Side-chain substitutions in a minibinder designed against EngB

The target was the probable GTP-binding protein EngB.

Target sequence: MSRPQQIEVLRQGLRPPWPRPDVPHVAIAGRSNVGKSSLLNALLKRKKLAGVGKNPGKTRSLHNYLIDGQFVLCDLPGYGYAKVPKTLRAKWGAAIEQYLQAPMVRGVVCLIDGRHPPTALDLQMVDTVEHLGLPWLPVLTKADKVPRGKRTKHANQAGHELRIAPDQLIWTSATTGEGLGELYRAIRELTEAT

Starting minibinder: MKDAIELTEYVLEKSREKKKNSKNKKTRKNLAKFIKDLEKAFKKLKKAKSSKKVKKVLETMLKILAKHVDVDEDLVFMFADYVLEVIAEQ

Here is the predicted structure of the unmutated complex.
Amino acid sequence: MSRPQQIEVLRQGLRPPWPRPDVPHVAIAGRSNVGKSSLLNALLKRKKLAGVGKNPGKTRSLHNYLIDGQFVLCDLPGYGYAKVPKTLRAKWGAAIEQYLQAPMVRGVVCLIDGRHPPTALDLQMVDTVEHLGLPWLPVLTKADKVPRGKRTKHANQAGHELRIAPDQLIWTSATTGEGLGELYRAIRELTEAT
Amino acid sequence: MKDAIELTEYVLEKSREKKKNSKNKKTRKNLAKFIKDLEKAFKKLKKAKSSKKVKKVLETMLKILAKHVDVDEDLVFMFADYVLEVIAEQ
């Protein structure tokens, strides 16, 4: 309820047929190096995960995670790194957009590095999600690296650029565990909407 | 570095398996070309002794992945996402 109890790793894939299209899906998006892998590991590591730490390269692969048999978290490719070849970026964008249009997708967790204002690529991803009519969660990562006295300024700036109230932003840290409970509850709410 | 070598080897192994099991002539030909291009970059990766040389080889691998994405989108996306994460850490 307040955290996942059982995690099953499903095959990856952004194109149909999708794994477990019979349950709600919530996508996780963010730029490369936003801390997505660390955040997912912290969010999901409270229980043993099949295949975690056993993948070649010891880095997260693109996986679909079935949570308590009830919904899927889809780990999207790190989006928008400037040095991605144009043709690969186009193929990624098309595959992501096709997945996000799938009927079981209930929303998107949009990860933004809390140390900096949202980048143009962060805004582009949010614009894409909004144009698809999907609800989304604004999540600021690496909260432990933002001095306490600067958080209000960073939240106000991010809220302005994202066109949301600053108190809708969820501050998280994979290192300290800050905000993970709130994030998980918000994800659960997305799976229950509509 | 060591993780990049292991993952590249995994991608090559999966690509060789897919080629061996495919009856489609175009698919076999496309996979052979992908494997050949990736093997060349892999040899350079194994010889790279500095983070600068590793980064350059990984950038070459991104171009190879972009050229051959259609041989296996899921495999290519998985490897490309890892490569970009490693480059961003450098």

Every structure and outcome here was computed, so all statements about binding are predictions without experimental measurement.

The first variant combined Asp3Glu, Lys63Glu and Ile87Leu in the binder, and it was superior to the starting design by the score. Asp3 had made no lasting contact, whereas the longer Glu3 reached a salt bridge with the target's Arg60. In the third helix, Glu63 settled against the target's Pro85, which Lys63 had only grazed. Leu87, like isoleucine, lay against the target's Tyr81. No substitution could be credited alone, and all three passed into the current lead.

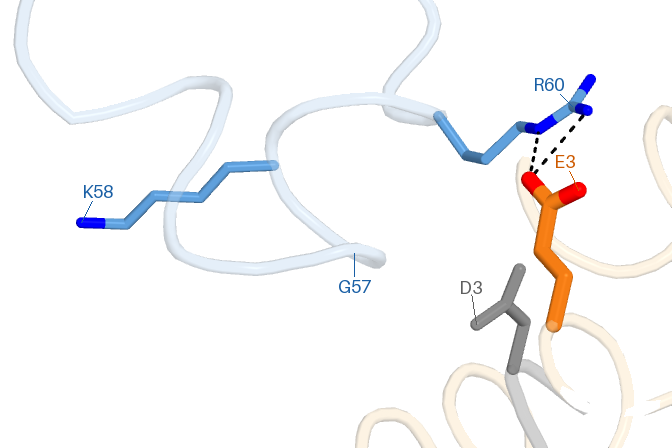
Asp3Glu near the target's Gly57, Lys58 and Arg60, with the old side chain gray, the new one orange and target residues blue. Dashes in these pictures mark polar contacts in a single prediction; a bond that most other predictions lack is treated as absent in the text.

Leu7Met with Val69Tyr proved inferior to the current lead. In the first helix, Met7 kept leucine's contacts with the target's Pro56 and Arg60 and added Gly57, while Tyr69 still met the target's Lys91. Elsewhere, the binder's Phe77 lost touch with the target's Leu88, and its Asp74 lost a backbone hydrogen bond to the target's Gln12. The bulkier tyrosine may have disturbed the neighboring fourth helix.

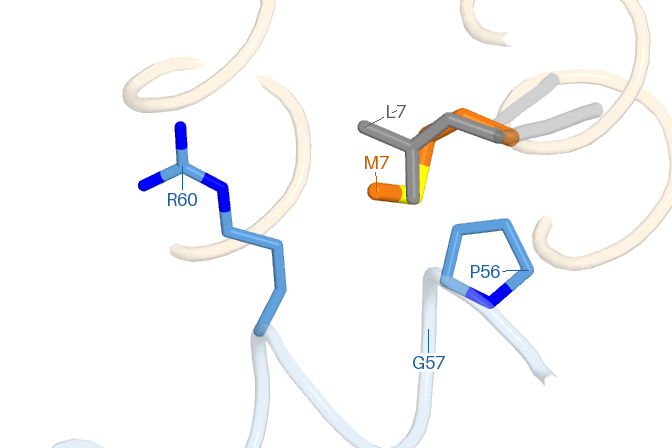
Leu7Met beside the target's Pro56, Gly57 and Arg60.

Glu59Asp, Ala66Asn and Leu84Trp together were far inferior by the score. Shortening Glu59 removed its salt bridge with the target's Lys83, although Asn66 gained hydrogen bonds to the backbone of the target's Thr87 and Leu88. In the fourth helix, Leu84 had rested against the target's Tyr81, Val84 and Trp92, and tryptophan extended this to Gly78 and Tyr79. These added contacts brought no net benefit, perhaps because the large ring crowded the site.

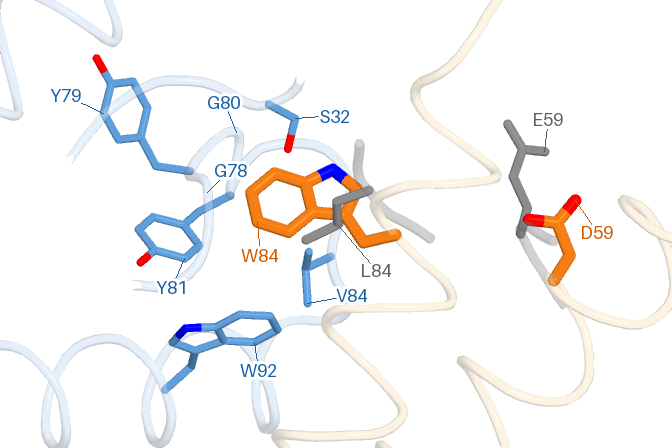
The variant with Leu84Trp and Glu59Asp, shown with target residues including Tyr79, Tyr81, Val84 and Trp92.

A variant carrying Leu7Phe and Glu73Asp was also inferior. Phe7 stayed against the target's Pro56 and exchanged Arg60 for Gly57. Asp73 preserved the salt bridge with the target's Arg15, although the adjacent Asp74 lost some contact with the target's Gln12. These modest shifts did not clearly explain the decline.

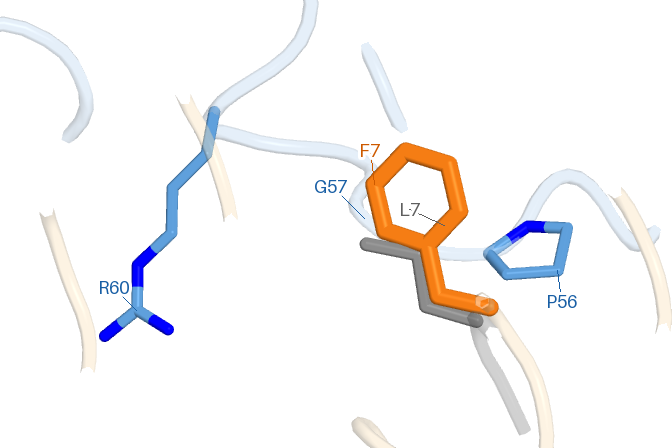
Leu7Phe with the target's Pro56, Gly57 and Arg60.

Pairing Phe77Glu with Leu87Ile gave a far inferior result. The binder's Phe77 had fitted among the target's Leu88, Lys91, Trp92 and Ala95, a largely nonpolar surface suited to an aromatic ring. Glutamate retained only Trp92 and formed a salt bridge with the target's Arg15. Since Ile87 merely restored the starting residue and still met the target's Tyr81, replacing the ring with a charge was the likelier cause.

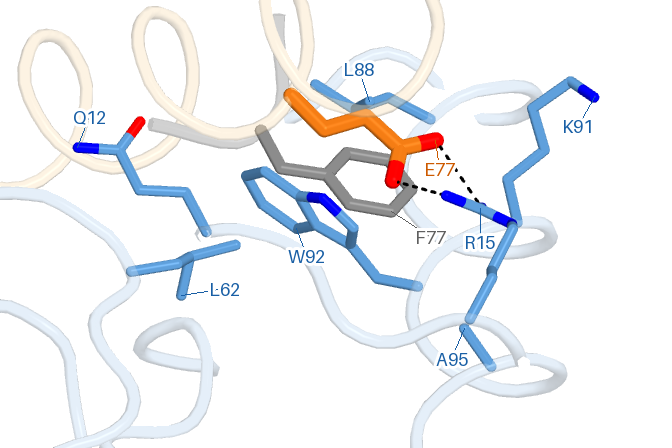
Phe77Glu amid the target's Arg15, Leu88, Lys91, Trp92 and Ala95.

With Leu84Arg and Glu85Gln, the design was far inferior to the current lead. The binder could no longer be placed reliably, so its new contacts were unknown. Arginine put a long, charged side chain where leucine had met the target's Tyr81, Val84 and Trp92, and glutamine removed the charge that had paired with the target's Arg60. Either could have contributed.

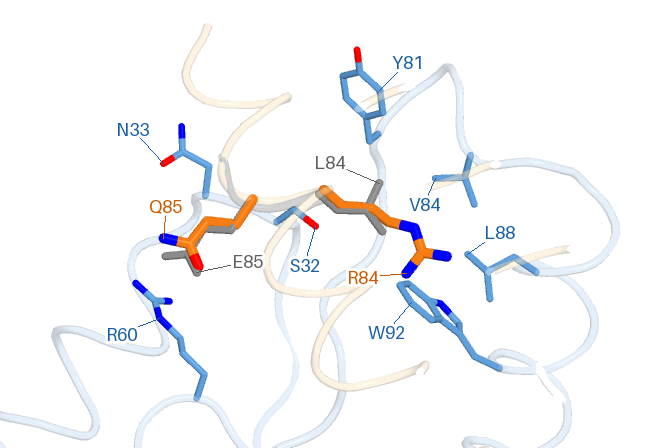
Leu84Arg and Glu85Gln laid onto the earlier design's pose, near the target's Arg60, Tyr81, Val84 and Trp92.

Asn30Gln and Glu73Tyr yielded an inferior variant by the score. Position 30, in the second helix, had no stable target contact with either residue. Tyr73 touched the target's Arg15 and hydrogen-bonded to its Lys91, but could not keep glutamate's salt bridge, and the binder's Asp74 again lost its backbone hydrogen bond. The large ring may have fitted poorly between the two basic side chains.

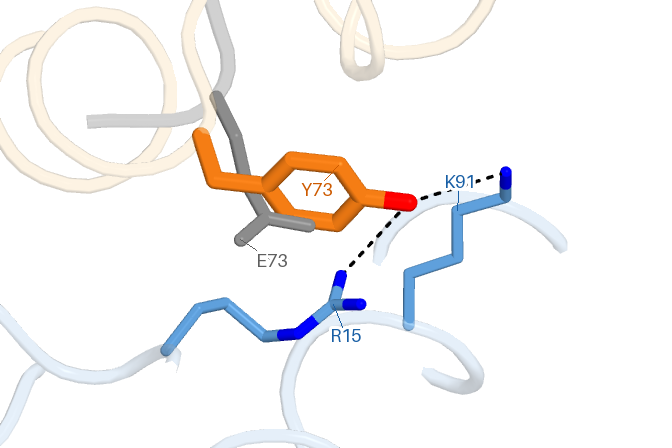
Glu73Tyr with the target's Arg15 and Lys91.

The combination of Asp74Gly, Met78Phe and Leu87Ile was inferior as well. Gly74 gave up the hydrogen bond to the target's Gln12 and nearly all contact with it; glycine also tends to destabilize helices. Met78 had touched the target's Arg60 and Ser61, whereas Phe78 spread across Gln12, Gly57, Arg60 and Leu62. Ile87 slipped off the target's Tyr81. The ring's broader reach apparently did not offset these losses.

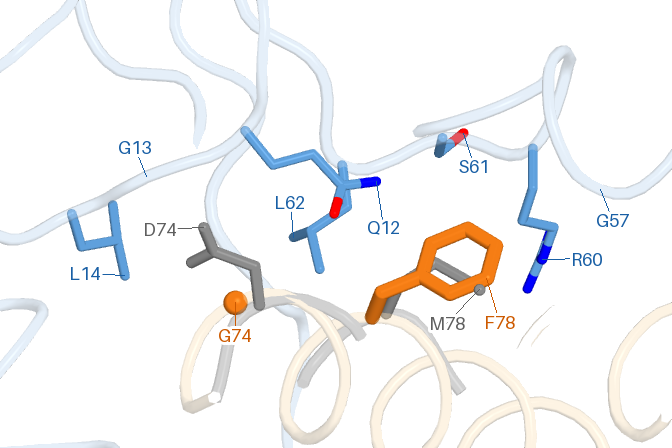
Met78Phe and Asp74Gly near the target's Gln12, Gly57, Arg60, Ser61 and Leu62.

Phe77Ile, Ala80Val and Leu87Ser made the design far inferior, and no dependable binding arrangement was predicted. All three altered nonpolar contacts along the fourth helix. Isoleucine lacked the broad face that Phe77 had presented to the target, valine added bulk where Ala80 met the target's Trp92, and serine offered little to cover the target's Tyr81. Their separate effects could not be resolved.

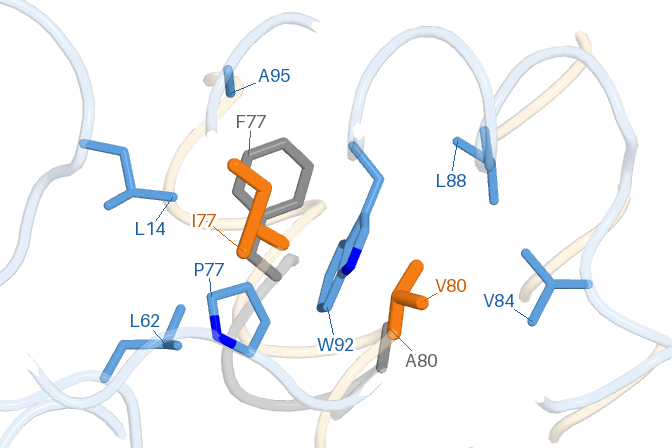
Phe77Ile and Ala80Val among target residues including Leu88, Trp92 and Ala95.

The variant bearing Glu3Phe, Ala80Glu and Glu85Lys was likewise far inferior by the score, with its position on the target left uncertain. Both Glu3 and Glu85 had formed salt bridges with the target's Arg60; now one was neutral and the other positive. Glu80 also introduced a charge where a methyl group had met the target's Trp92. Electrostatic mismatch and crowding were both plausible causes.

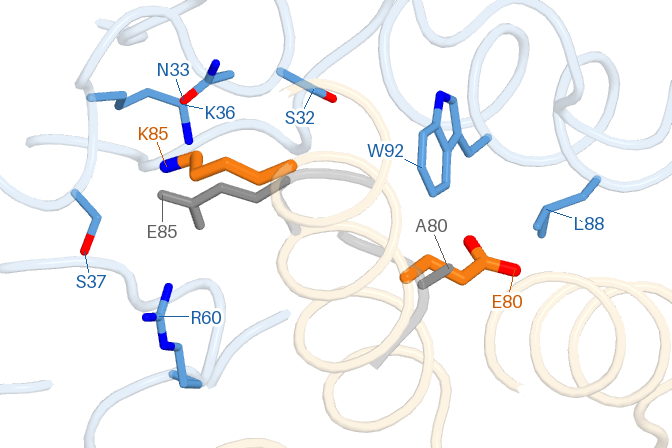
Ala80Glu and Glu85Lys overlaid on the earlier design's pose, with the target's Arg60, Leu88 and Trp92.

Leu7Gln together with Leu84Val was superior to the current lead. Gln7 left leucine's partners on the target, Pro56 and Arg60, to touch Thr59 and hydrogen-bond to the backbone of Lys58, something a hydrocarbon side chain cannot do. The binder's Val84 kept only the target's Tyr81, while its Asp81 gained a hydrogen bond to the target's Ser61. The smaller valine may have let the helix settle more comfortably, though the two effects were not separated. Both substitutions were carried forward in the new lead.

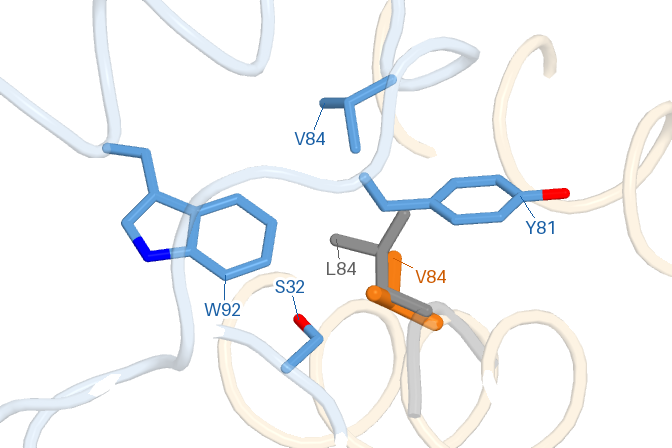
Leu84Val beside the target's Ser32, Tyr81, Val84 and Trp92.

Against this lead, Leu62Phe with Glu73Asn was inferior. In the third helix, Phe62 retained contact with the target's Tyr81 and Pro85 and added Lys83 and Val84. Asn73 stayed beside the target's Arg15 without a salt bridge, and the binder's Tyr10 lost the target's Lys58. With contacts both gained and lost, the cause remained unclear.

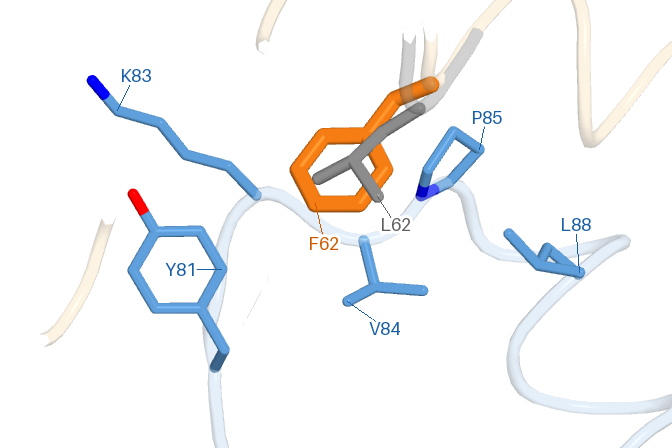
Leu62Phe with the target's Tyr81, Lys83, Val84, Pro85 and Leu88.

Changing the binder's C-terminal end through Leu87Asp, Ala88Glu and Glu89Ile also gave an inferior score. Asp87 gained a hydrogen bond to the target's Tyr81 and a salt bridge with its Lys83. Glu88 still touched the target's Ser32 and Asn33 but lost alanine's backbone hydrogen bond to Asn33, and Ile89 lost glutamate's marginal contacts. The cost of shedding water from two carboxylates may have outweighed the new polar bonds.

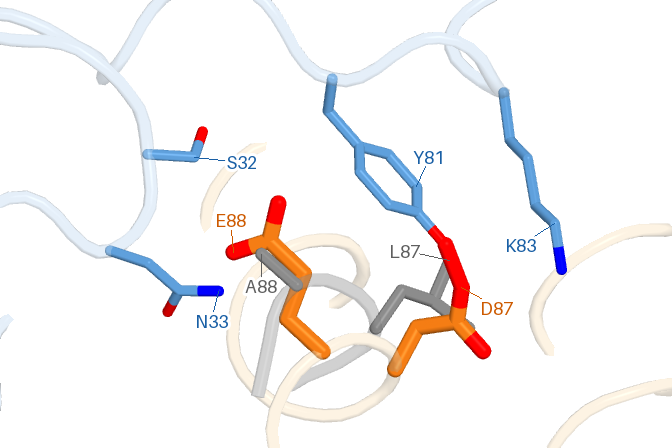
Ala88Glu and Leu87Asp near the target's Ser32, Asn33, Tyr81 and Lys83.

Glu73Pro and Tyr82Phe left the score about level with the current lead. Pro73 touched the target's Arg15 without a salt bridge, and Phe82 made firmer contact with the target's Arg60 than tyrosine had. The binder's Asp74 gained a salt bridge with the target's Arg11 and a hydrogen bond to the backbone of Leu14, possibly compensating. Proline is often tolerated near the start of a helix, as here. The lead was retained.

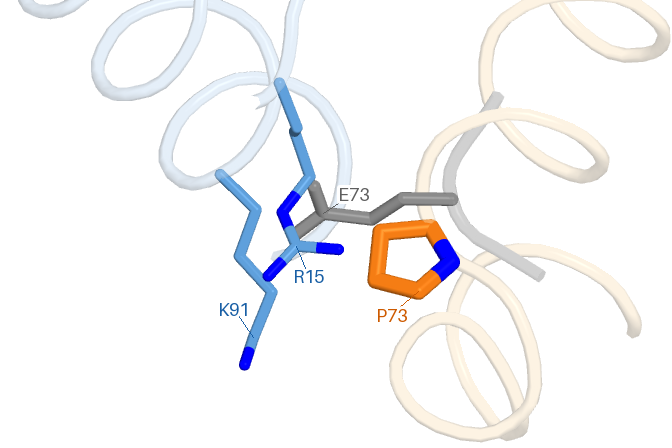
Glu73Pro beside the target's Arg15 and Lys91.

A variant with Lys53Glu, Asp81Ser and Gln90Met was comparable to the current lead and did not replace it. Positions 53 and 90 had no persistent target contact before or after. Ser81 remained against the target's Pro77 and Trp92 but lost aspartate's contact with Leu62 and its hydrogen bonds to Ser61 and the Gly78 backbone. A new salt bridge from the binder's Glu73 to the target's Lys91 may have helped balance this.

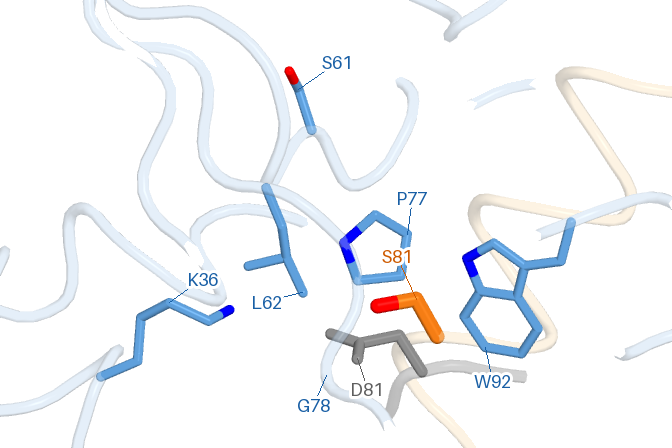
Asp81Ser among the target's Ser61, Leu62, Pro77, Gly78 and Trp92.

Combining Lys14Val with Asp81Ser was neither clearly superior nor inferior, and the lead stood. Neither residue at position 14 engaged the target steadily. Ser81 touched the target's Leu62 and Pro77, again without aspartate's hydrogen bonds, and the bridge from Glu73 to the target's Lys91 reappeared. The repeated result suggested that those hydrogen bonds were dispensable, perhaps because serine is less costly to bury.

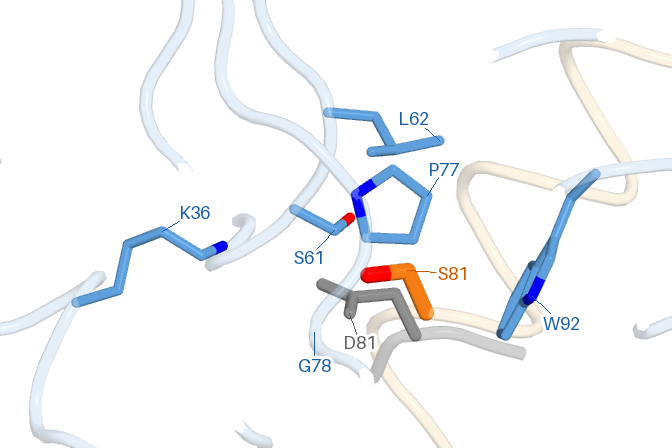
Asp81Ser in this variant, with the target's Ser61, Leu62, Pro77, Gly78 and Trp92.

The best design overall carried Asp3Glu, Leu7Gln, Lys63Glu, Leu84Val and Ile87Leu. It was superior to the start by the score, and its interface was predicted with confidence.

Final sequence: MKEAIEQTEYVLEKSREKKKNSKNKKTRKNLAKFIKDLEKAFKKLKKAKSSKKVKKVLETMLEILAKHVDVDEDLVFMFADYVVEVLAEQ

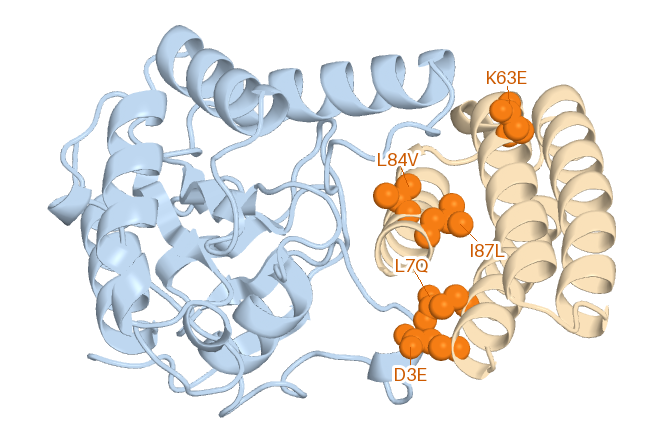
The whole final complex, with the target pale blue, the binder pale orange and side chains that differ from the start as orange spheres.

For EngB, the predictions favored an interface carried by the binder's fourth helix: aromatic Phe77 against the target's Leu88, Lys91, Trp92 and Ala95, small Ala80 against Trp92, aliphatic Val84 and Leu87 against Tyr81, and Ala88 beside Ser32 and Asn33. The third helix supported this with Leu62 and Ala66 on the target's Pro85, and with Val69 on its Leu88 and Lys91.

Around that core, the favored design offered Gln7 to the target's backbone and matched the binder's Glu3, Glu59, Asp70 and Glu73 to the target's Arg60, Lys83, Lys91 and Arg15, respectively. Binder position 81 accepted aspartate or serine, and position 73 tolerated proline in one combination. Because substitutions came in groups, these preferences remained inferences. The predictions weighed most heavily against variants that replaced Phe77, enlarged Ala80, or put a bulky or charged residue at position 84, and extra contacts alone were no assurance of a better design.